Pairing a small binder with an exposed strand on an anion transporter

The target here is a sodium-independent anion transporter from Actinomycetes, or possibly one domain of it. The site poses a mixed chemical problem. One strand of the target, Ile2 to Glu7, offers its backbone for pairing and nonpolar side chains such as Leu4 for packing. Around it lie charged groups, including Arg17, Arg28 and Glu29, on neighboring helices. A binder has to satisfy all of these at once. Every structure and every binding outcome below is computed; nothing has been measured.

Target sequence: MIVLRVEGGIYFANADRIRSTVRSAVGREGAAAVVIDAETVPFVDVSAVRMLNELAEELEAWGVRLLLAGDVGQVRDVLRTAEARAELRHVYPTVQAAVDAARTGP

The binder is a 90-residue miniprotein. Its second strand runs alongside the target strand, with Ile18, Thr20, Arg22 and Leu24 making backbone hydrogen bonds to target Glu7, Arg5, Val3 and Met1. Each variant below is compared with the parent sequence, meaning the best design so far.

Starting binder sequence: MKSKLGTELLPVSNVEAIITVRNLDTGRERVSIFSKEDDEPVVLEYDSKDDVRVVENENGNIVVEHPESLDVEVAVDEDGNRVLRFVPPQ

Structure prediction before any mutation:
Amino acid sequence: MIVLRVEGGIYFANADRIRSTVRSAVGREGAAAVVIDAETVPFVDVSAVRMLNELAEELEAWGVRLLLAGDVGQVRDVLRTAEARAELRHVYPTVQAAVDAARTGP
Amino acid sequence: MKSKLGTELLPVSNVEAIITVRNLDTGRERVSIFSKEDDEPVVLEYDSKDDVRVVENENGNIVVEHPESLDVEVAVDEDGNRVLRFVPPQ
């Protein structure tokens, strides 16, 4: 189980950094799930949602779940508007809640 | 009561991204600090139980704070990134 935290917004300028960091972490450590901690993320733009969708598809092909956690209503609104994948539209209220959900399986 | 040390890494204005990966199974953390000027990040590695923190100081710099009791090892990983490892003294 991997928890990834980003300080600041998730947007086009850092999307590739986030994706490459997740890929490297999963490849190095072999996690069954990745939780993105969005508590320190004030906003997400549409291009970042596209990146998150692509990442979720890639991780699914590896048998790895991608979950989001954080109490940011604007992030949830952007995810819905940008047609995020269903698993990303359920933003968990806390990191612990996401971890618990990932440990109990699909 | 433990004393802490701080190592200045780069100005906040030069930070592109700070990304922390925590492995809940091993307890290891890896922080990658990407700058706007360099393609290679500064990487920190430590045990999540250790009191290692990345903070902004009063001068507007990103600083890694750690207990004096930890040693700092400098290494280079397979991708050529400089890695600071915070370890118990030998």

Is the variant with Asn23Gly and Asp25Glu something I'd regret ordering, binding-wise?
Prediction: Not really; binding is unchanged, and the parent sequence stays. Asn23, near the end of strand 2, hydrogen-bonds to target Glu29, and Gly23 keeps only faint contact there. In the next loop, Glu25 still reaches the backbone of target Met1, as Asp25 does. Binder Thr26 picks up a hydrogen bond to Glu29, which may offset the loss of Asn23's.

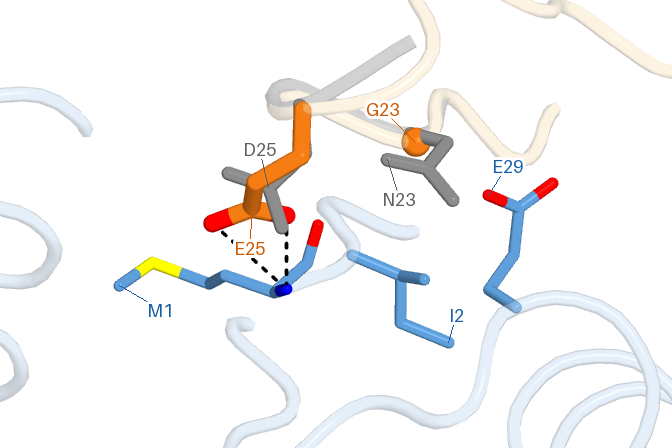
Close-up of Asn23Gly and Asp25Glu near target Met1, Ile2 and Glu29, with the old side chains gray, the new ones orange and the target's residues blue. Here and below, any dashes link polar atoms that lie close in one sampled model; a bond that most other predictions lack is treated as absent in the text.

Is the Leu24Ile, Arg28Val variant a stronger or weaker binder than the parent sequence?
Prediction: Neither; it is about on par, so the parent sequence stays. Leu24 sits in the loop after strand 2, against target Met1, Val3 and Val99, and Ile24 keeps all three contacts and the backbone hydrogen bond to Met1. The two side chains are equally nonpolar and similar in size, which probably explains the tie. Position 28, in strand 3, has no steady target contact before or after.

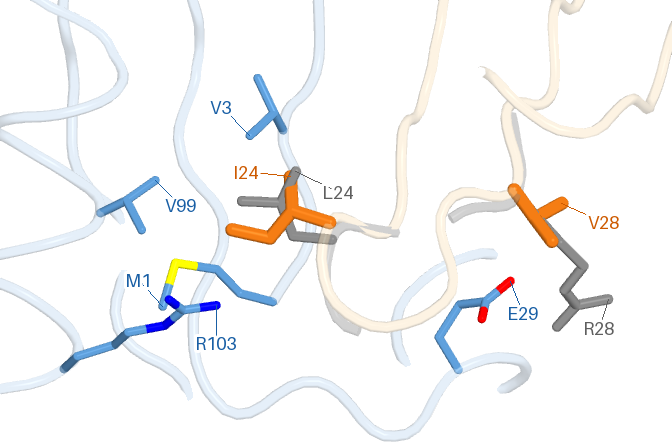
Close-up of Leu24Ile and Arg28Val, with target Met1, Val3, Glu29, Val99 and Arg103.

Hypothetically, would Ile19Val with Arg22Val make this binder worse at binding the target or better?
Prediction: Neither better nor worse; neither mutation is carried forward. Ile19, in strand 2, packs against target Leu4, Arg17, Ile18 and Thr21. The shorter Val19 holds on to Leu4 and Thr21 only. Val22 keeps the backbone hydrogen bond to target Val3, a bond that does not depend on Arg22's side chain. Val19 is still nonpolar, which may be enough here.

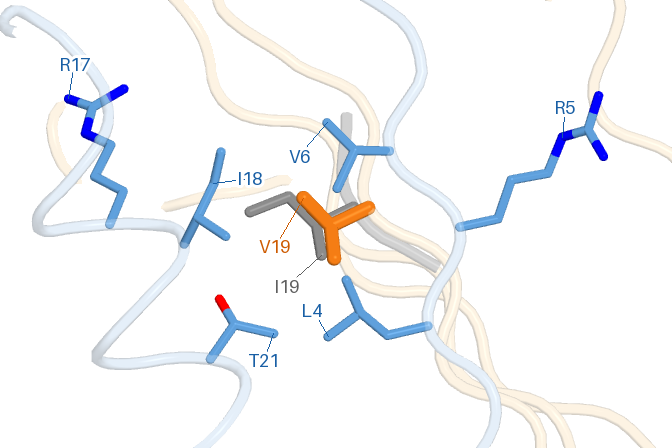
Close-up of Ile19Val, with target Leu4, Arg5, Val6, Arg17, Ile18 and Thr21.

Does the pair Arg28Lys and Phe34Arg improve complementarity at the interface with the target?
Prediction: No, binding worsens, and the parent sequence stays. Position 28 again has no steady target contact. Phe34, in strand 3, lays an aromatic ring against target Arg17; Arg34 still touches that residue, but now sets one positive charge beside another. That repulsion is a likely reason for the loss, although the two mutations were not separated.

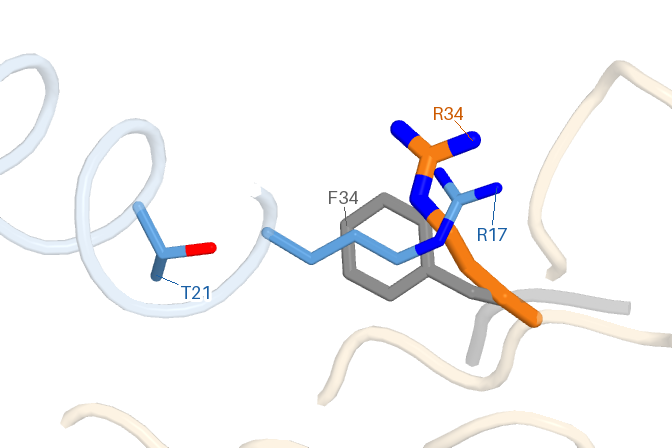
Close-up of Phe34Arg, with target Arg17 and Thr21.

Is the variant with Glu16Gln and Ile19Arg something I'd regret ordering, binding-wise?
Prediction: Probably; binding gets worse, and both mutations are dropped. At the start of strand 2, Glu16 forms a salt bridge with target Arg17, which Gln16 reduces to a hydrogen bond. Arg19 gives up Ile19's nonpolar contacts for target Val6 and the backbone of Glu7. Nearby, Ile18 loses its backbone pairing with Glu7, and Val21 its contact with Leu4. A long charged side chain probably suits this nonpolar spot poorly.

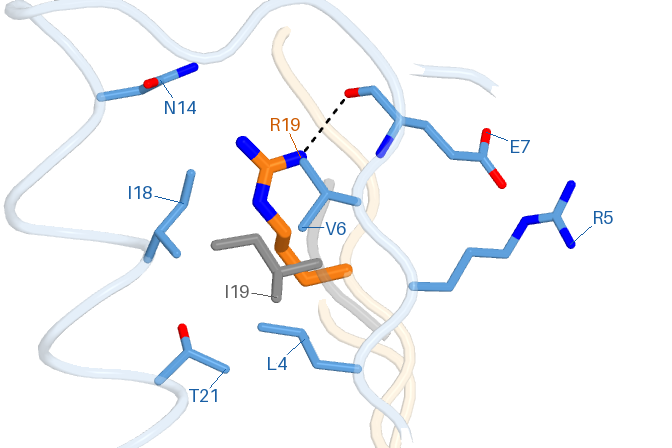
Close-up of Ile19Arg, with target Leu4, Arg5, Val6, Glu7, Asn14, Ile18 and Thr21.

Is the Glu16Leu, Asp25Ile variant a stronger or weaker binder than the parent sequence?
Prediction: Stronger; both mutations are carried forward into a new parent sequence. Leu16 gives up the salt bridge to target Arg17 but packs against Ala13, Asn14 and Arg17, and its backbone hydrogen-bonds to Asn14. Ile25, in contrast, loses Asp25's hydrogen bond to the backbone of Met1 and hardly meets the target. The contacts therefore point to Leu16 as the likelier source of the gain, but the pair was tested together.

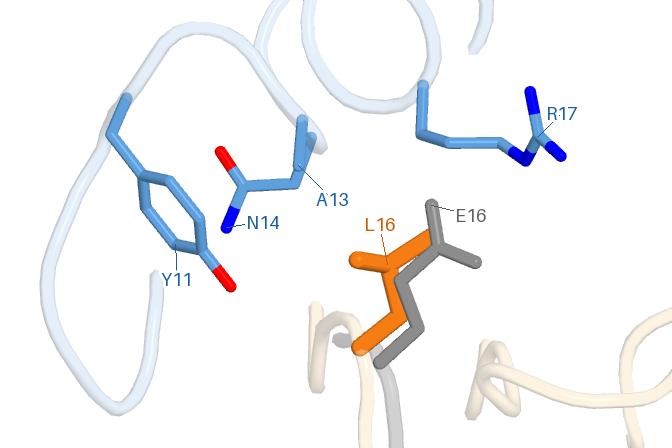
Close-up of Glu16Leu, with target Tyr11, Ala13, Asn14 and Arg17.

Hypothetically, would Leu16Val with Phe34Leu make this binder worse at binding the target or better?
Prediction: Worse; the parent sequence keeps Leu16 and Phe34. Val16 touches only target Asn14, losing Ala13, Arg17 and the backbone hydrogen bond. Leu34 still packs on Arg17, without the aromatic ring. A new salt bridge between binder Asp77 and target Arg28 does not rescue the variant. Val16 is probably too short to fill Leu16's place, though Phe34Leu may share the blame.

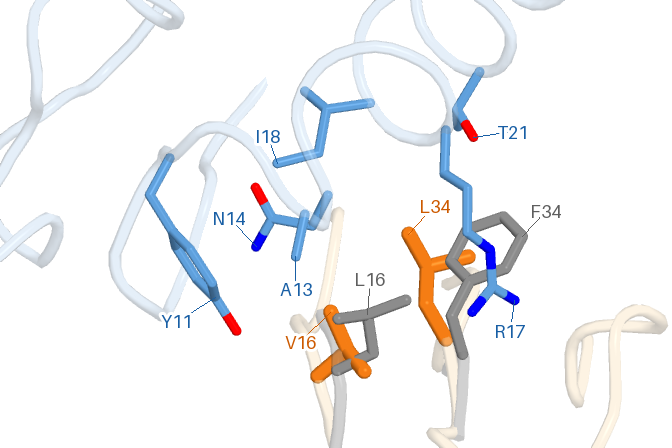
Close-up of Leu16Val and Phe34Leu, with target Tyr11, Ala13, Asn14, Arg17, Ile18 and Thr21.

Does the pair Leu16Glu and Arg22His improve complementarity at the interface with the target?
Prediction: No, binding worsens by a large margin, and the parent sequence stays. Glu16 restores the salt bridge with target Arg17 but loses Leu16's packing on Ala13 and Asn14. His22 keeps the backbone hydrogen bond to Val3, while Val21 loses contact with Leu4. One salt bridge seems not to repay the lost nonpolar packing, though His22 could also contribute.

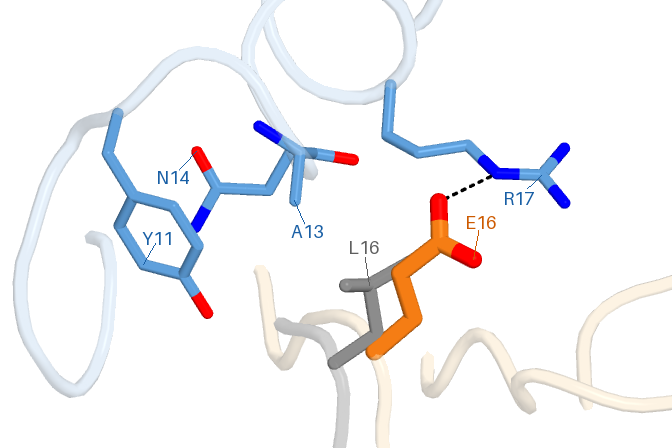
Close-up of Leu16Glu, with target Tyr11, Ala13, Asn14 and Arg17.

Is the variant with Thr20Gln and Leu24Ile something I'd regret ordering, binding-wise?
Prediction: Not really; binding is unchanged, and the parent sequence stays. Thr20, in the middle of strand 2, meets target Arg5 through a backbone hydrogen bond, and Gln20 keeps it. Ile24 again reproduces Leu24's contacts with Met1, Val3 and Val99. With all of these contacts intact, a tie is unsurprising.

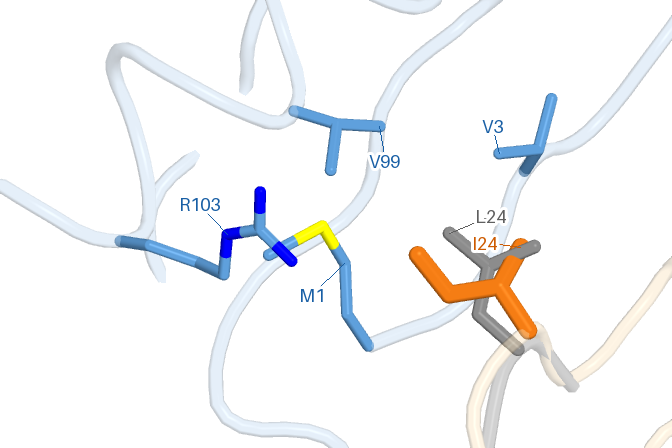
Close-up of Leu24Ile, with target Met1, Val3, Val99 and Arg103.

Is the Leu5Lys, Ile25Asp variant a stronger or weaker binder than the parent sequence?
Prediction: Stronger; both mutations are carried forward, giving a new parent sequence. Asp25 returns to the loop after strand 2 and regains the hydrogen bond to the backbone of target Met1, which nonpolar Ile25 cannot make with its side chain. Position 5, in strand 1, has no steady target contact with either residue, so any contribution from Lys5 is not explained by the interface.

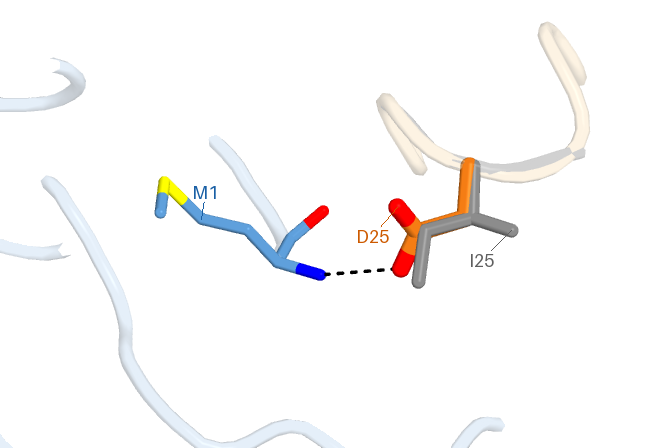
Close-up of Ile25Asp, with target Met1.

Hypothetically, would Leu16Asp with Ser32Glu make this binder worse at binding the target or better?
Prediction: Far worse; neither mutation is kept. Asp16 forms a salt bridge with target Arg17 and a hydrogen bond to Tyr11, and Glu32, in strand 3, gains a hydrogen bond to Thr21. Against these, Leu16's packing on Ala13 and Asn14 disappears, and Val21 loses Ala25. The new polar contacts apparently do not make up for the missing nonpolar side chain, although Glu32 has not been ruled out as a cause.

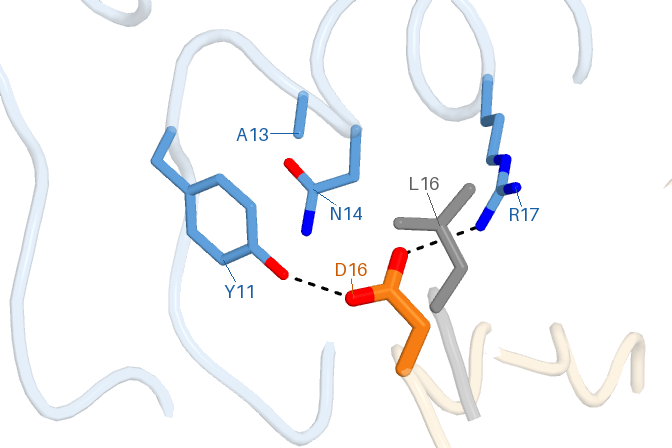
Close-up of Leu16Asp, with target Tyr11, Ala13, Asn14 and Arg17.

Does the pair Ala17His and Arg22Tyr improve complementarity at the interface with the target?
Prediction: No, binding worsens greatly, and the parent sequence stays. Ala17, in strand 2, only grazes target Asn14, whereas the larger His17 packs against it. Tyr22 keeps the backbone hydrogen bond to Val3 and adds packing there. Meanwhile the neighboring Leu16 loses Ala13 and Asn14 altogether. His17's bulk may be displacing Leu16, but the paired mutations leave this open.

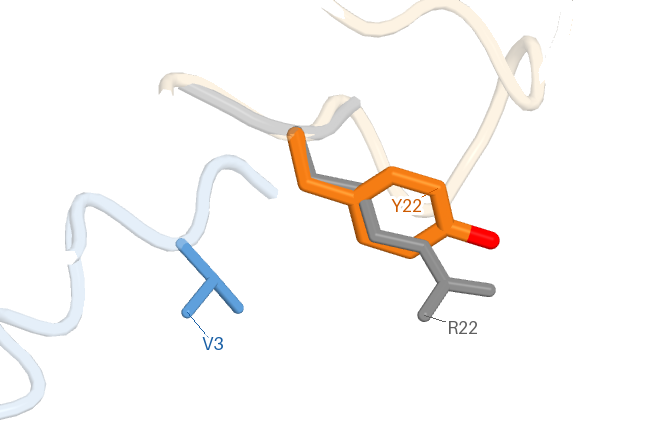
Close-up of Arg22Tyr, with target Val3.

Is the variant with Phe34Trp and Val64Ala something I'd regret ordering, binding-wise?
Prediction: Not really; binding is unchanged, so Phe34 and Val64 stay. Trp34 still packs on target Arg17 and adds a hydrogen bond to Thr21, while Leu16 loses its own contact with Arg17. Position 64, in strand 6, has no steady target contact. Keeping an aromatic side chain at position 34 may be what holds binding level.

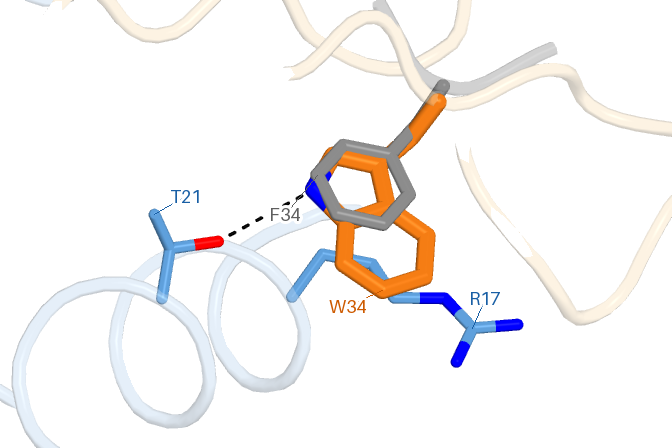
Close-up of Phe34Trp, with target Arg17 and Thr21.

Is the Asn23Phe, Asp39Lys variant a stronger or weaker binder than the parent sequence?
Prediction: Neither; it is about on par, and the parent sequence stays. Phe23 exchanges Asn23's hydrogen bond to target Glu29 for packing on Ile2, Ala25 and Glu29, while Val21 loses Ala25. Asp39, in a loop, only brushes Arg17, and Lys39 makes no steady contact. New nonpolar packing may balance the lost polar contact.

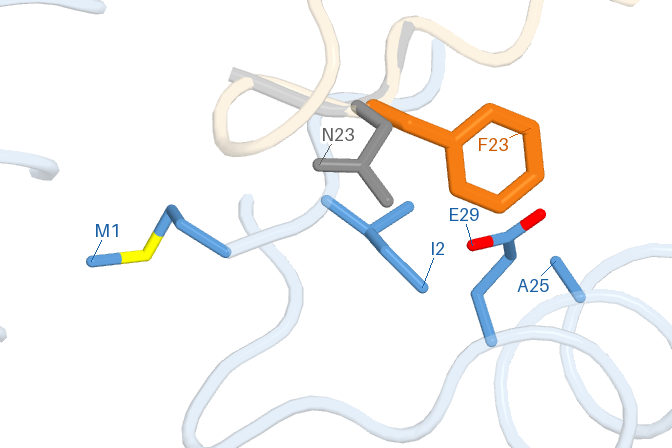
Close-up of Asn23Phe, with target Met1, Ile2, Ala25 and Glu29.

Hypothetically, would Val21Ala with Phe34Glu make this binder worse at binding the target or better?
Prediction: Far worse; Val21 and Phe34 stay. Val21, in strand 2, packs on target Leu4 and Ala25, whereas Ala21 makes only marginal contacts. Glu34 loses the packing on Arg17, and Leu16 loses Ala13 and Arg17. Both mutations remove nonpolar bulk, a likely cause of the drop, but their shares cannot be told apart.

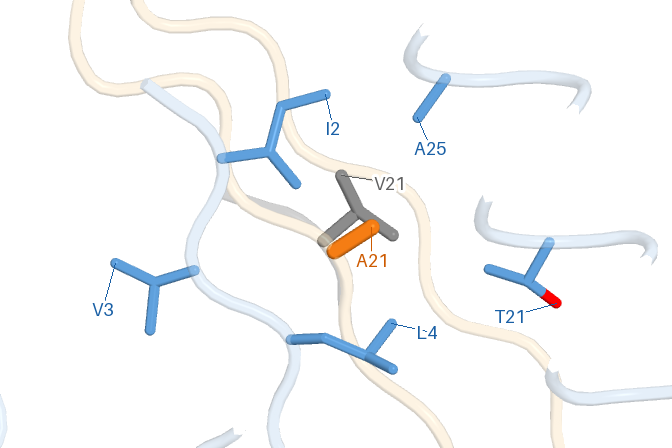
Close-up of Val21Ala, with target Ile2, Val3, Leu4, Thr21 and Ala25.

Does the pair Ile19Val and Arg30Glu improve complementarity at the interface with the target?
Prediction: No, binding worsens by a wide margin, and the parent sequence stays. Val19 keeps target Leu4 and Thr21 but loses Ile18. In strand 3, Arg30 packs on Arg28 despite their like charges, and Glu30 replaces that with a salt bridge. On paper this looks favorable, so the contacts do not explain the result.

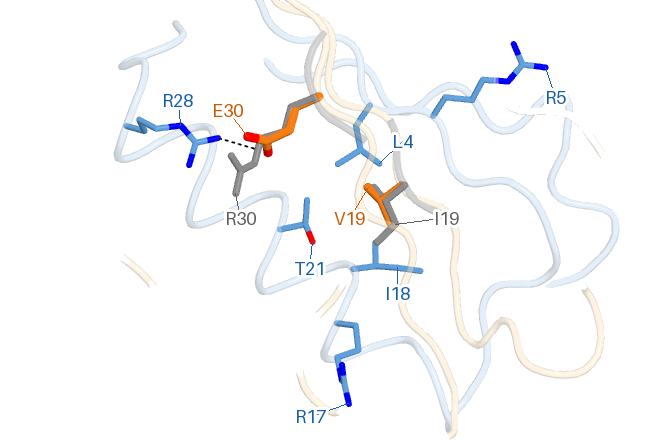
Close-up of Ile19Val and Arg30Glu, with target Leu4, Arg5, Arg17, Ile18, Thr21 and Arg28.

Is the variant with Ile19Met and Arg30Trp something I'd regret ordering, binding-wise?
Prediction: Probably; binding gets worse, and neither mutation is kept. Met19 holds all of Ile19's contacts and adds target Arg17, while Trp30 packs on Arg28 and Glu29. Elsewhere, Val21 loses Leu4 and Asn23 loses its packing on Glu29. The larger side chains may disturb these neighbors, but the contacts cannot say which one is responsible.

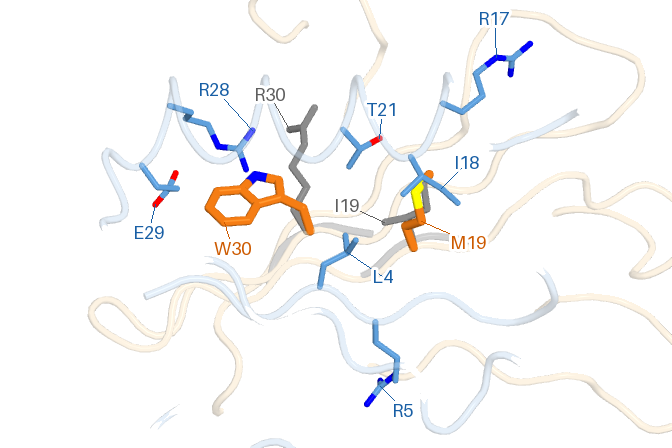
Close-up of Ile19Met and Arg30Trp, with target Leu4, Arg5, Arg17, Ile18, Thr21, Arg28 and Glu29.

Is the Thr20Leu, Arg22Trp variant a stronger or weaker binder than the parent sequence?
Prediction: Neither; it is about on par, and the parent sequence stays. Leu20 and Trp22 keep the backbone hydrogen bonds to target Arg5 and Val3, and each adds packing on the same residue. The extra contact brings no predicted gain, perhaps because the backbone pairing matters more here than the side chains.

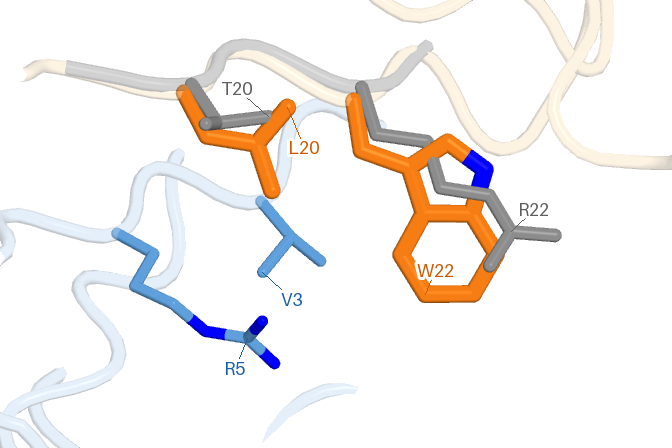
Close-up of Thr20Leu and Arg22Trp, with target Val3 and Arg5.

The best design overall is therefore the start plus Leu5Lys and Glu16Leu, with Asp back at position 25. It is predicted to bind far better than the start, through a confidently modelled interface.

Final binder sequence: MKSKKGTELLPVSNVLAIITVRNLDTGRERVSIFSKEDDEPVVLEYDSKDDVRVVENENGNIVVEHPESLDVEVAVDEDGNRVLRFVPPQ

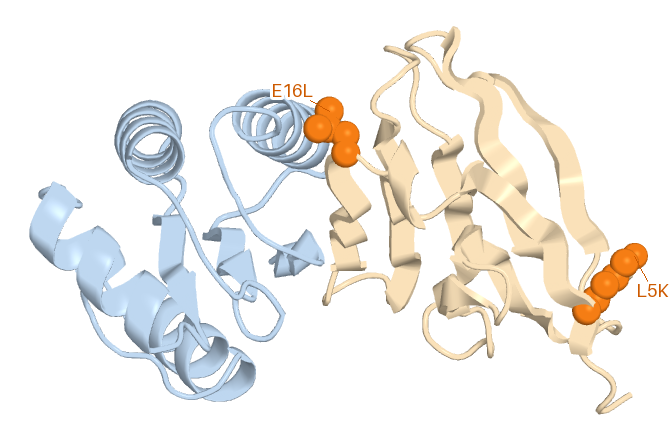
The whole final complex, with the target pale blue, the binder pale orange and the side chains that differ from the start shown as orange spheres.

What does this target want from a binder? The predictions favor a strand that pairs with target residues Met1 to Glu7 through its backbone. Where that pairing holds, positions 20 and 22 accept quite varied side chains, although His22 and Tyr22 appeared in variants that fared far worse alongside other mutations.

At position 16 the predictions favor Leu, which covers Ala13, Asn14 and Arg17. Val, Glu and Asp all did worse in its place, each with a partner mutation. Position 21 seems to need nonpolar bulk larger than Ala. Position 19 suits Ile, with Val tolerated once and Arg best avoided. Position 24 takes Leu or Ile equally well.

Position 34 favors an aromatic residue against Arg17: Phe and Trp rank alike, while Leu, Arg and Glu came with losses. At position 25, an acidic side chain can hold the backbone of Met1. Position 23 is forgiving. At position 30, keeping Arg is the cautious choice, since the variants with Glu and Trp both lost ground, for reasons the contacts leave unclear. Lys5 belongs to the best design, but its own effect remains unknown.

The broader lesson is to be wary of trading well-placed nonpolar packing for a single salt bridge at this site.